# Designing an antibody Fv against LSm8

The target is U6 snRNA-associated Sm-like protein LSm8.

Target sequence: MTQTLESFINKVISVITGDGRNIVGLMKGFDQTINLVLEDSHERVFSEDAGVEQIPLGLYIVRGDNVAVIGELDEDLDKRLDFSKMKAPPLGPVWVHM

Starting Fv, numbered sequentially along each chain: VH: EVQLVQSGPELKKPGASVKVSCKASGYTFTSYAINWVRQAPGQGLEWMGWIQADNGKPTYADDFKGRFVFSLDTSVSTAYLQISSLKAEDTAVYYCERISSDENWGQGTLVTVSS VL: DIQVTQSPSSLSASVGDRVTITCITSTDAGGLLNWYQQKPGKVPKLLISGAFFLLPGVPSRFSGSGSGTDFTLTISSLQPEDVATYYCLQKLGYTWTFGQGTKVEIK

Backbone model:
Amino acid sequence: MTQTLESFINKVISVITGDGRNIVGLMKGFDQTINLVLEDSHERVFSEDAGVEQIPLGLYIVRGDNVAVIGELDEDLDKRLDFSKMKAPPLGPVWVHM
Amino acid sequence: EVQLVQSGPELKKPGASVKVSCKASGYTFTSYAINWVRQAPGQGLEWMGWIQADNGKPTYADDFKGRFVFSLDTSVSTAYLQISSLKAEDTAVYYCERISSDENWGQGTLVTVSS
Amino acid sequence: DIQVTQSPSSLSASVGDRVTITCITSTDAGGLLNWYQQKPGKVPKLLISGAFFLLPGVPSRFSGSGSGTDFTLTISSLQPEDVATYYCLQKLGYTWTFGQGTKVEIK
């Protein structure tokens, strides 16, 4: 199923950037080049040794050329996750092979 | 409406301690981290660190690890900055700020350290 | 440890002049560079987020550009009310770093 960016407006979304970062925030707008305006955002930082760290960002603009994946966050499920116990290697740069 | 109201100016002697308060209103206090920023007279802004309001976990800039302690009282929606062993170079305006899209700043608290 | 070098430290220009302020970060800022205006005796005010996004209510003569390590704030036509000190803020990882500020004055 393909969603338009308009369907993400006023939704909490999770964005994976081209350099492998996970940014979560309330999407308030976008433009023709897919620059995204995220309100009250934070970055989720994964590591093998510690739980997920959440770095507050506030208003954050994701540049369209750095957007790899966009998805709506399931907020009810997300609230039940214990980030202190979630350990994984950080995602590196996101590459697509043909 | 979101407001951050800081405690009034402080005049202290070297070696004393001070506790600056930052009372928040108009939003769910535990949903936003609180930033602390210092500005010495005639100088630029210095980021001191933040405290996460949901768990009370502080993050300090390197220059502010030690005598500077962030804390919270969620029952009164208030963040605190405590500075111990005050030095003359601690004379500055101290701002709290909610890390949010709306950019809510407290009015600043002048702490003067003078012998 | 991320370094942020802001230039110039001060400038003086006439009303109507184009003004350019530069921030250079020691590592890729990931688009996490904000611009603030602070008028004397006032709290800082966010003008631009994410290097280019102009906040609501900010006059359109203000613009931001840049990516990677080089960022610019431009005032296309300086006005008397723009007299202030301007700061960039790099927000990457667990540390935030302000530039040292640029004081803008009218000749």

All structures and binding outcomes here come from computation, and none has been measured.

## 1. VH Ser100→Tyr

The calculation disfavors VH Ser100→Tyr. This CDR-H3 serine only grazes target Asp40, Gly58 and Leu59, and with tyrosine the complex cannot be modelled reliably. The ring may be too large for the space. The parent sequence stays.

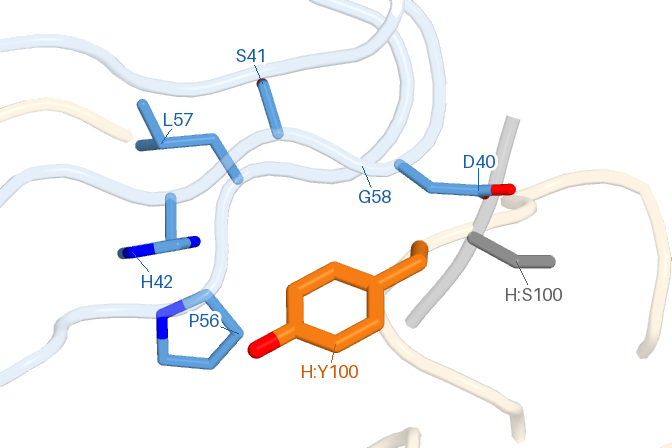
VH Ser100→Tyr laid onto the earlier pose near target Asp40 and Gly58, with the old side chain gray, the new one orange and target residues blue. Dashes in these pictures mark polar contacts in a single prediction; the discussion ignores those that don't recur across predictions.

## 2. VL Tyr94→Arg

Predicted binding is stronger with VL Tyr94→Arg. The CDR-L3 tyrosine lies against target Glu53 and Ile55. Arginine keeps the contact with Glu53 and adds a salt bridge to it, which probably explains the gain. This variant becomes the parent sequence.

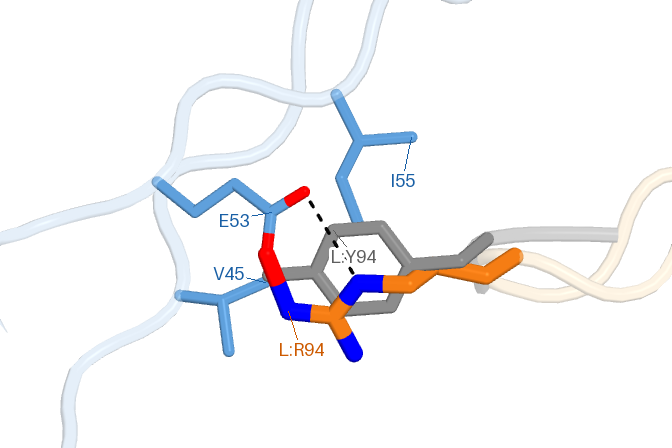
VL Tyr94→Arg beside target Val45, Glu53 and Ile55.

## 3. VL Arg94→Ser

VL Arg94→Ser is predicted to be harmful. Serine has neither the reach nor the charge to replace the salt bridge with target Glu53, a likely reason why no dependable pose emerges. Arginine stays.

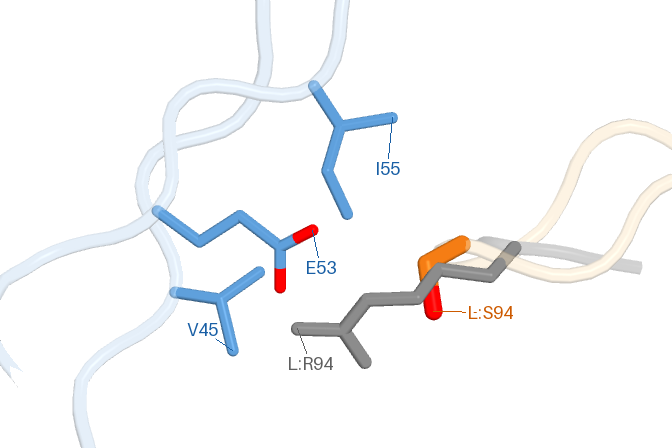
VL Arg94→Ser with target Val45, Glu53 and Ile55.

## 4. VL Gly50→Asp/Gly93→Leu

The VL Gly50→Asp/Gly93→Leu variant is expected to be a much weaker binder. In the parent sequence, VL Gly50 in CDR-L2 brushes target Ile61, and VL Gly93 in CDR-L3 brushes target Ile55. With side chains at both sites the docking becomes uncertain, and neither edit can be blamed alone. Both are dropped.

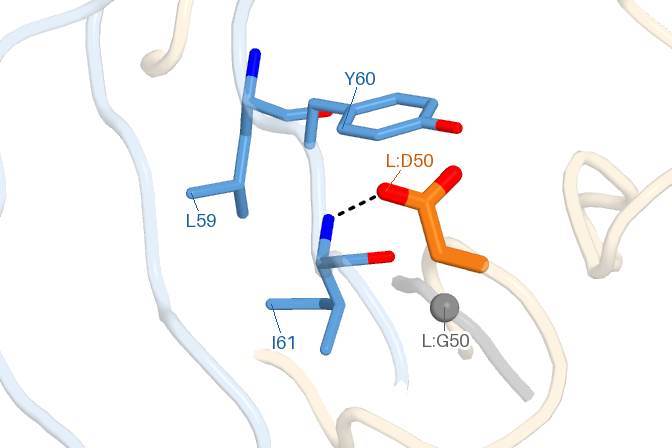
VL Gly50→Asp near target Leu59, Tyr60 and Ile61.

## 5. VH Ser101→Arg

VH Ser101→Arg is strongly disfavored by the calculation. This CDR-H3 serine nestles against target Glu39 and Leu59 and hydrogen-bonds to both the side chain and backbone of target Asp40. Arginine might seem suited to these acidic neighbors, but it gives no credible pose, perhaps because its bulk disrupts a close-fitting polar site. Serine stays.

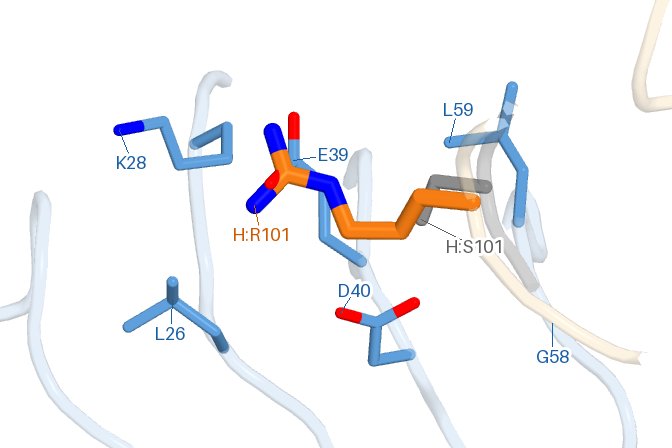
VH Ser101→Arg laid onto the earlier pose near target Glu39, Asp40 and Leu59.

## 6. VL Ala51→Gly/Phe53→Tyr

Together, VL Ala51→Gly/Phe53→Tyr are predicted to be helpful. In CDR-L2, position 51 has no persistent target contact before or after, and the tyrosine covers target Val37, Leu59 and Ile61 just as phenylalanine does. VL Ser49 actually loses its hydrogen bond to the target Leu59 backbone, so the contacts do not explain the gain. Both edits enter the parent sequence.

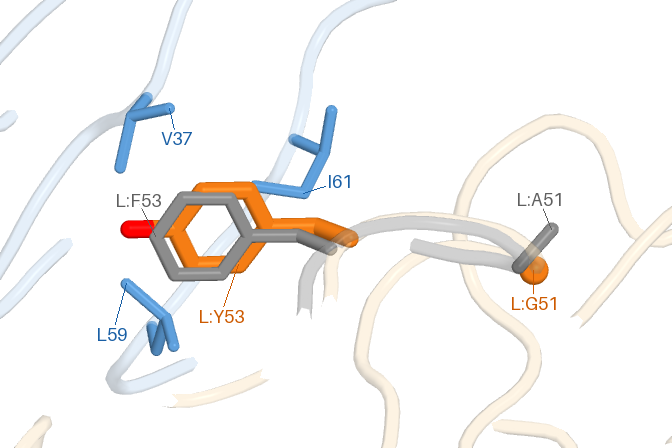
VL Ala51→Gly/Phe53→Tyr with target Val37, Leu59 and Ile61.

## 7. VL Gly30→Asn/Arg94→Tyr

With VL Gly30→Asn/Arg94→Tyr, predicted binding is weaker. The CDR-L1 glycine has no lasting target contact, and asparagine only skims target Arg21, Tyr60, Arg63 and Asn66. Tyrosine keeps the contact that VL Arg94 makes with target Ile55 in this parent sequence, but gives up the salt bridge to target Glu53, which pairs with VH Lys57 instead. That exchange may be the cost, although this variant cannot separate the edits. Neither is kept.

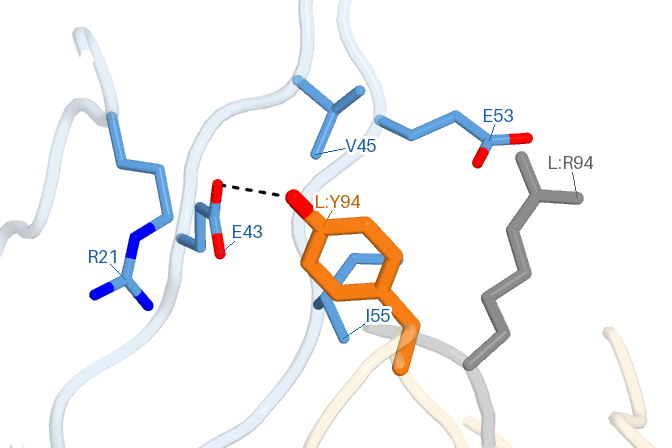
VL Arg94→Tyr near target Val45, Glu53 and Ile55.

## 8. VL Gly50→Ile

VL Gly50→Ile is predicted to be very harmful. Glycine sits at the edge of target Ile61, and isoleucine leaves the Fv without a well-defined placement. In this sequence and pose, there may be no room for a branched side chain. The parent sequence is unchanged.

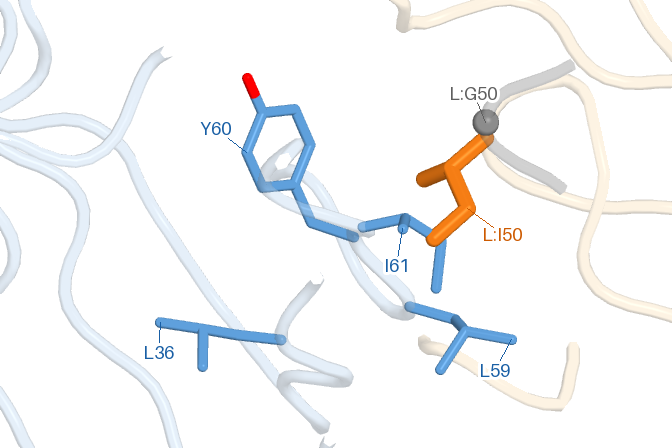
VL Gly50→Ile laid onto the earlier pose near target Leu36, Leu59, Tyr60 and Ile61.

## 9. VL Arg94→Tyr

On its own, VL Arg94→Tyr yields a variant expected to be a weaker binder. The ring rests against target Val45, Glu53 and Ile55, and VH Lys57 again pairs with that glutamate. Neither appears to make up for the lost arginine salt bridge, and this edit could by itself account for variant 7. Arginine is retained.

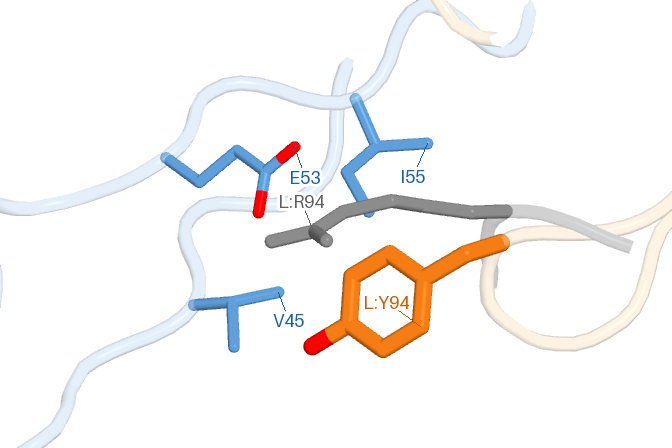
VL Arg94→Tyr beside target Val45, Glu53 and Ile55.

## 10. VH Ser100→Val

The calculation disfavors VH Ser100→Val. Where serine makes only glancing contacts, valine gains a main-chain hydrogen bond with target Leu59, and VH Lys57 pairs with target Glu53. However, VH Ile99 loses contact with target Leu57, and VH Ser101 loses hydrogen bonds to target Asp40. As with tyrosine, a larger side chain seems to unsettle CDR-H3, so serine stays.

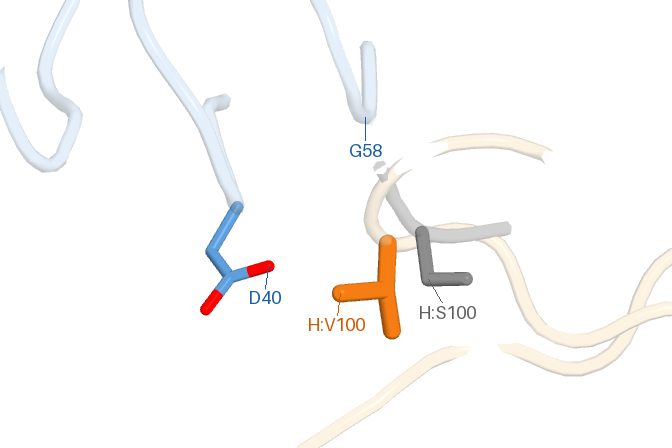
VH Ser100→Val near target Asp40 and Gly58.

## 11. VL Leu32→Gly

VL Leu32→Gly is favored by the calculation. The CDR-L1 leucine leans on target Tyr60, which glycine scarcely reaches. Lost packing does not explain a gain, though the loop may benefit from extra room or flexibility. The edit joins the parent sequence.

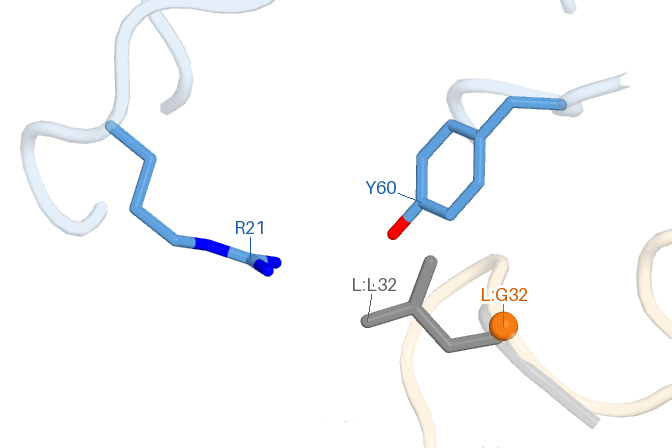
VL Leu32→Gly with target Arg21 and Tyr60.

## 12. VH Gln52→Arg/VL Gly50→Asp

Predicted binding is weaker for VH Gln52→Arg/VL Gly50→Asp. The Fv adopts a different pose, in which the CDR-H2 arginine keeps glutamine's hydrogen bond to the target Gln54 backbone and adds contacts with target Gln54 and Pro56. VL position 50, formerly near target Ile61, now forms a salt bridge with target Arg21 but also approaches the like charge of target Asp19. That repulsion may contribute, though two edits and a new pose leave the cause open. Both edits are discarded.

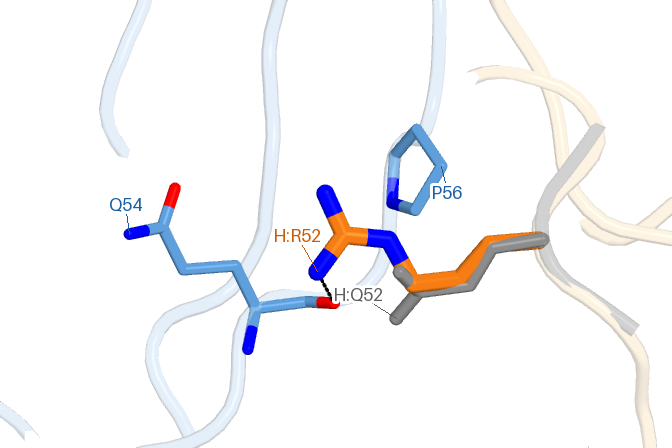
VH Gln52→Arg with target Gln54 and Pro56, the old binder laid onto the new pose.

## 13. VL Gly50→Ile/Gly93→Arg

The VL Gly50→Ile/Gly93→Arg variant is expected to be a stronger binder. The pose shifts, and two glycines with marginal contacts give way to well-engaged side chains. VL Ile50 fits against target Asn35 and Val37, while VL Arg93 runs along target Arg21, Glu43 and Ile55 and forms a salt bridge with Glu43.

The heavy chain resettles too. VH Ser100 gains main-chain hydrogen bonds with target Asp40 and Leu59, and VH Asp102 bonds to the Leu59 backbone. VH Tyr32 and Ser101 each lose a hydrogen bond to target Asp40, and VH Ile99 leaves target Leu57.

The same isoleucine is strongly disfavored in variant 8, so context matters: VL Arg93, VL Gly32 or both may permit a pose with room for it. Both edits are carried forward.

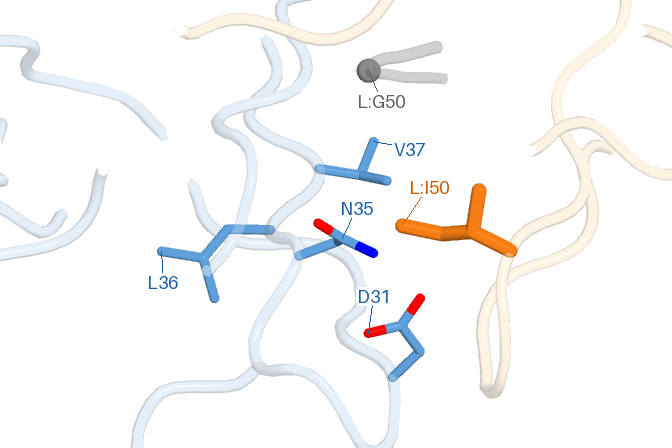
VL Gly50→Ile near target Asn35 and Val37, the old binder laid onto the new pose.

## 14. VL Gly32→Val

VL Gly32→Val is predicted to be harmless, with no clear gain. In the shifted pose, glycine makes a main-chain hydrogen bond with target Ile61. Valine preserves it and adds packing against target Ile61 and Arg63. Nearby, VL Ala29 bonds to target Tyr60 and VL Arg93 reaches target Val45, but VL Phe71 loses target Arg63. The changes seem to cancel, and glycine stays.

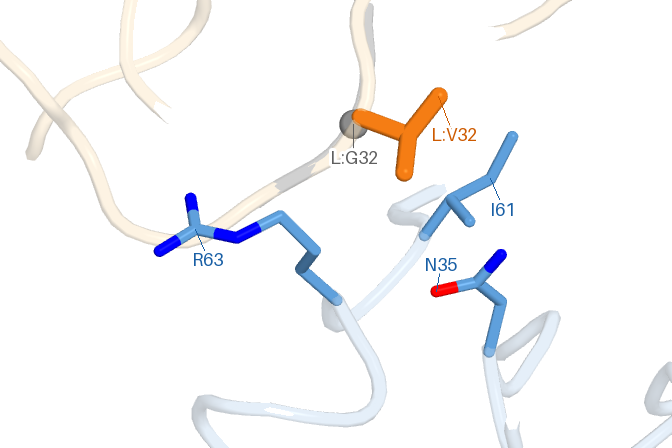
VL Gly32→Val beside target Asn35, Ile61 and Arg63.

## 15. VL Asp28→Val

Predicted binding is far weaker with VL Asp28→Val. The CDR-L1 aspartate forms a salt bridge with target Arg63, whereas valine makes no sustained contact. VL Arg93 gains target Val45, but VL Phe52 loses its main-chain hydrogen bond with target Phe30, and VL Tyr53 loses target Lys28 and Val37. The salt bridge may therefore help hold CDR-L2 in place as well. Aspartate is kept.

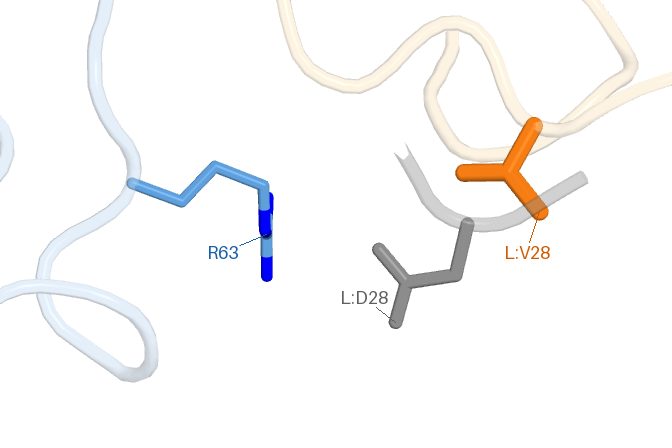
VL Asp28→Val with target Arg63.

## The resulting design

The best design is variant 13, with a confidently modelled interface and much stronger predicted binding than the starting Fv. Its VH is unchanged, and its VL carries Leu32→Gly/Gly50→Ile/Ala51→Gly/Phe53→Tyr/Gly93→Arg/Tyr94→Arg.

Final sequence: VH: EVQLVQSGPELKKPGASVKVSCKASGYTFTSYAINWVRQAPGQGLEWMGWIQADNGKPTYADDFKGRFVFSLDTSVSTAYLQISSLKAEDTAVYYCERISSDENWGQGTLVTVSS VL: DIQVTQSPSSLSASVGDRVTITCITSTDAGGGLNWYQQKPGKVPKLLISIGFYLLPGVPSRFSGSGSGTDFTLTISSLQPEDVATYYCLQKLRRTWTFGQGTKVEIK

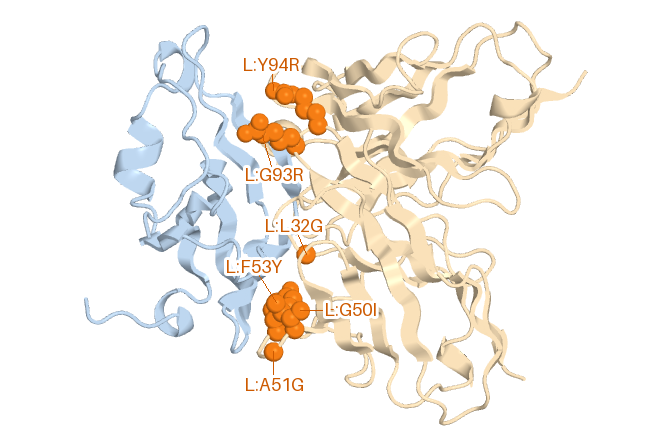
The final complex, with the target pale blue, the binder pale orange and side chains that differ from the start as orange spheres.

## What LSm8 wants from a binder

The predictions favor complementary charges around a largely hydrophobic strand surface. The best-supported pairs are VL Arg94 with target Glu53 and VL Asp28 with target Arg63. VL Arg93 adds a third with target Glu43, although its contribution is not isolated.

In the modelled interface, VH Trp50 and Ile99 cover the target Ile55–Pro56 stretch, and VL Lys91 and Trp96 meet target Leu57. VL Leu46, Ile48, Ile50 and Tyr53 supply nonpolar surface around target Val37, Leu59 and Ile61.

Where the backbones approach each other, the predictions favor small residues: serine at VH 100 and 101 near target Asp40 and Leu59, and glycine or valine at VL 32 beside target Ile61. They argue against enlarging those serines, replacing VL Arg94 or Asp28 with neutral residues, and adding bulk at VL 50 unless the rest of the light chain supports a pose that accommodates it.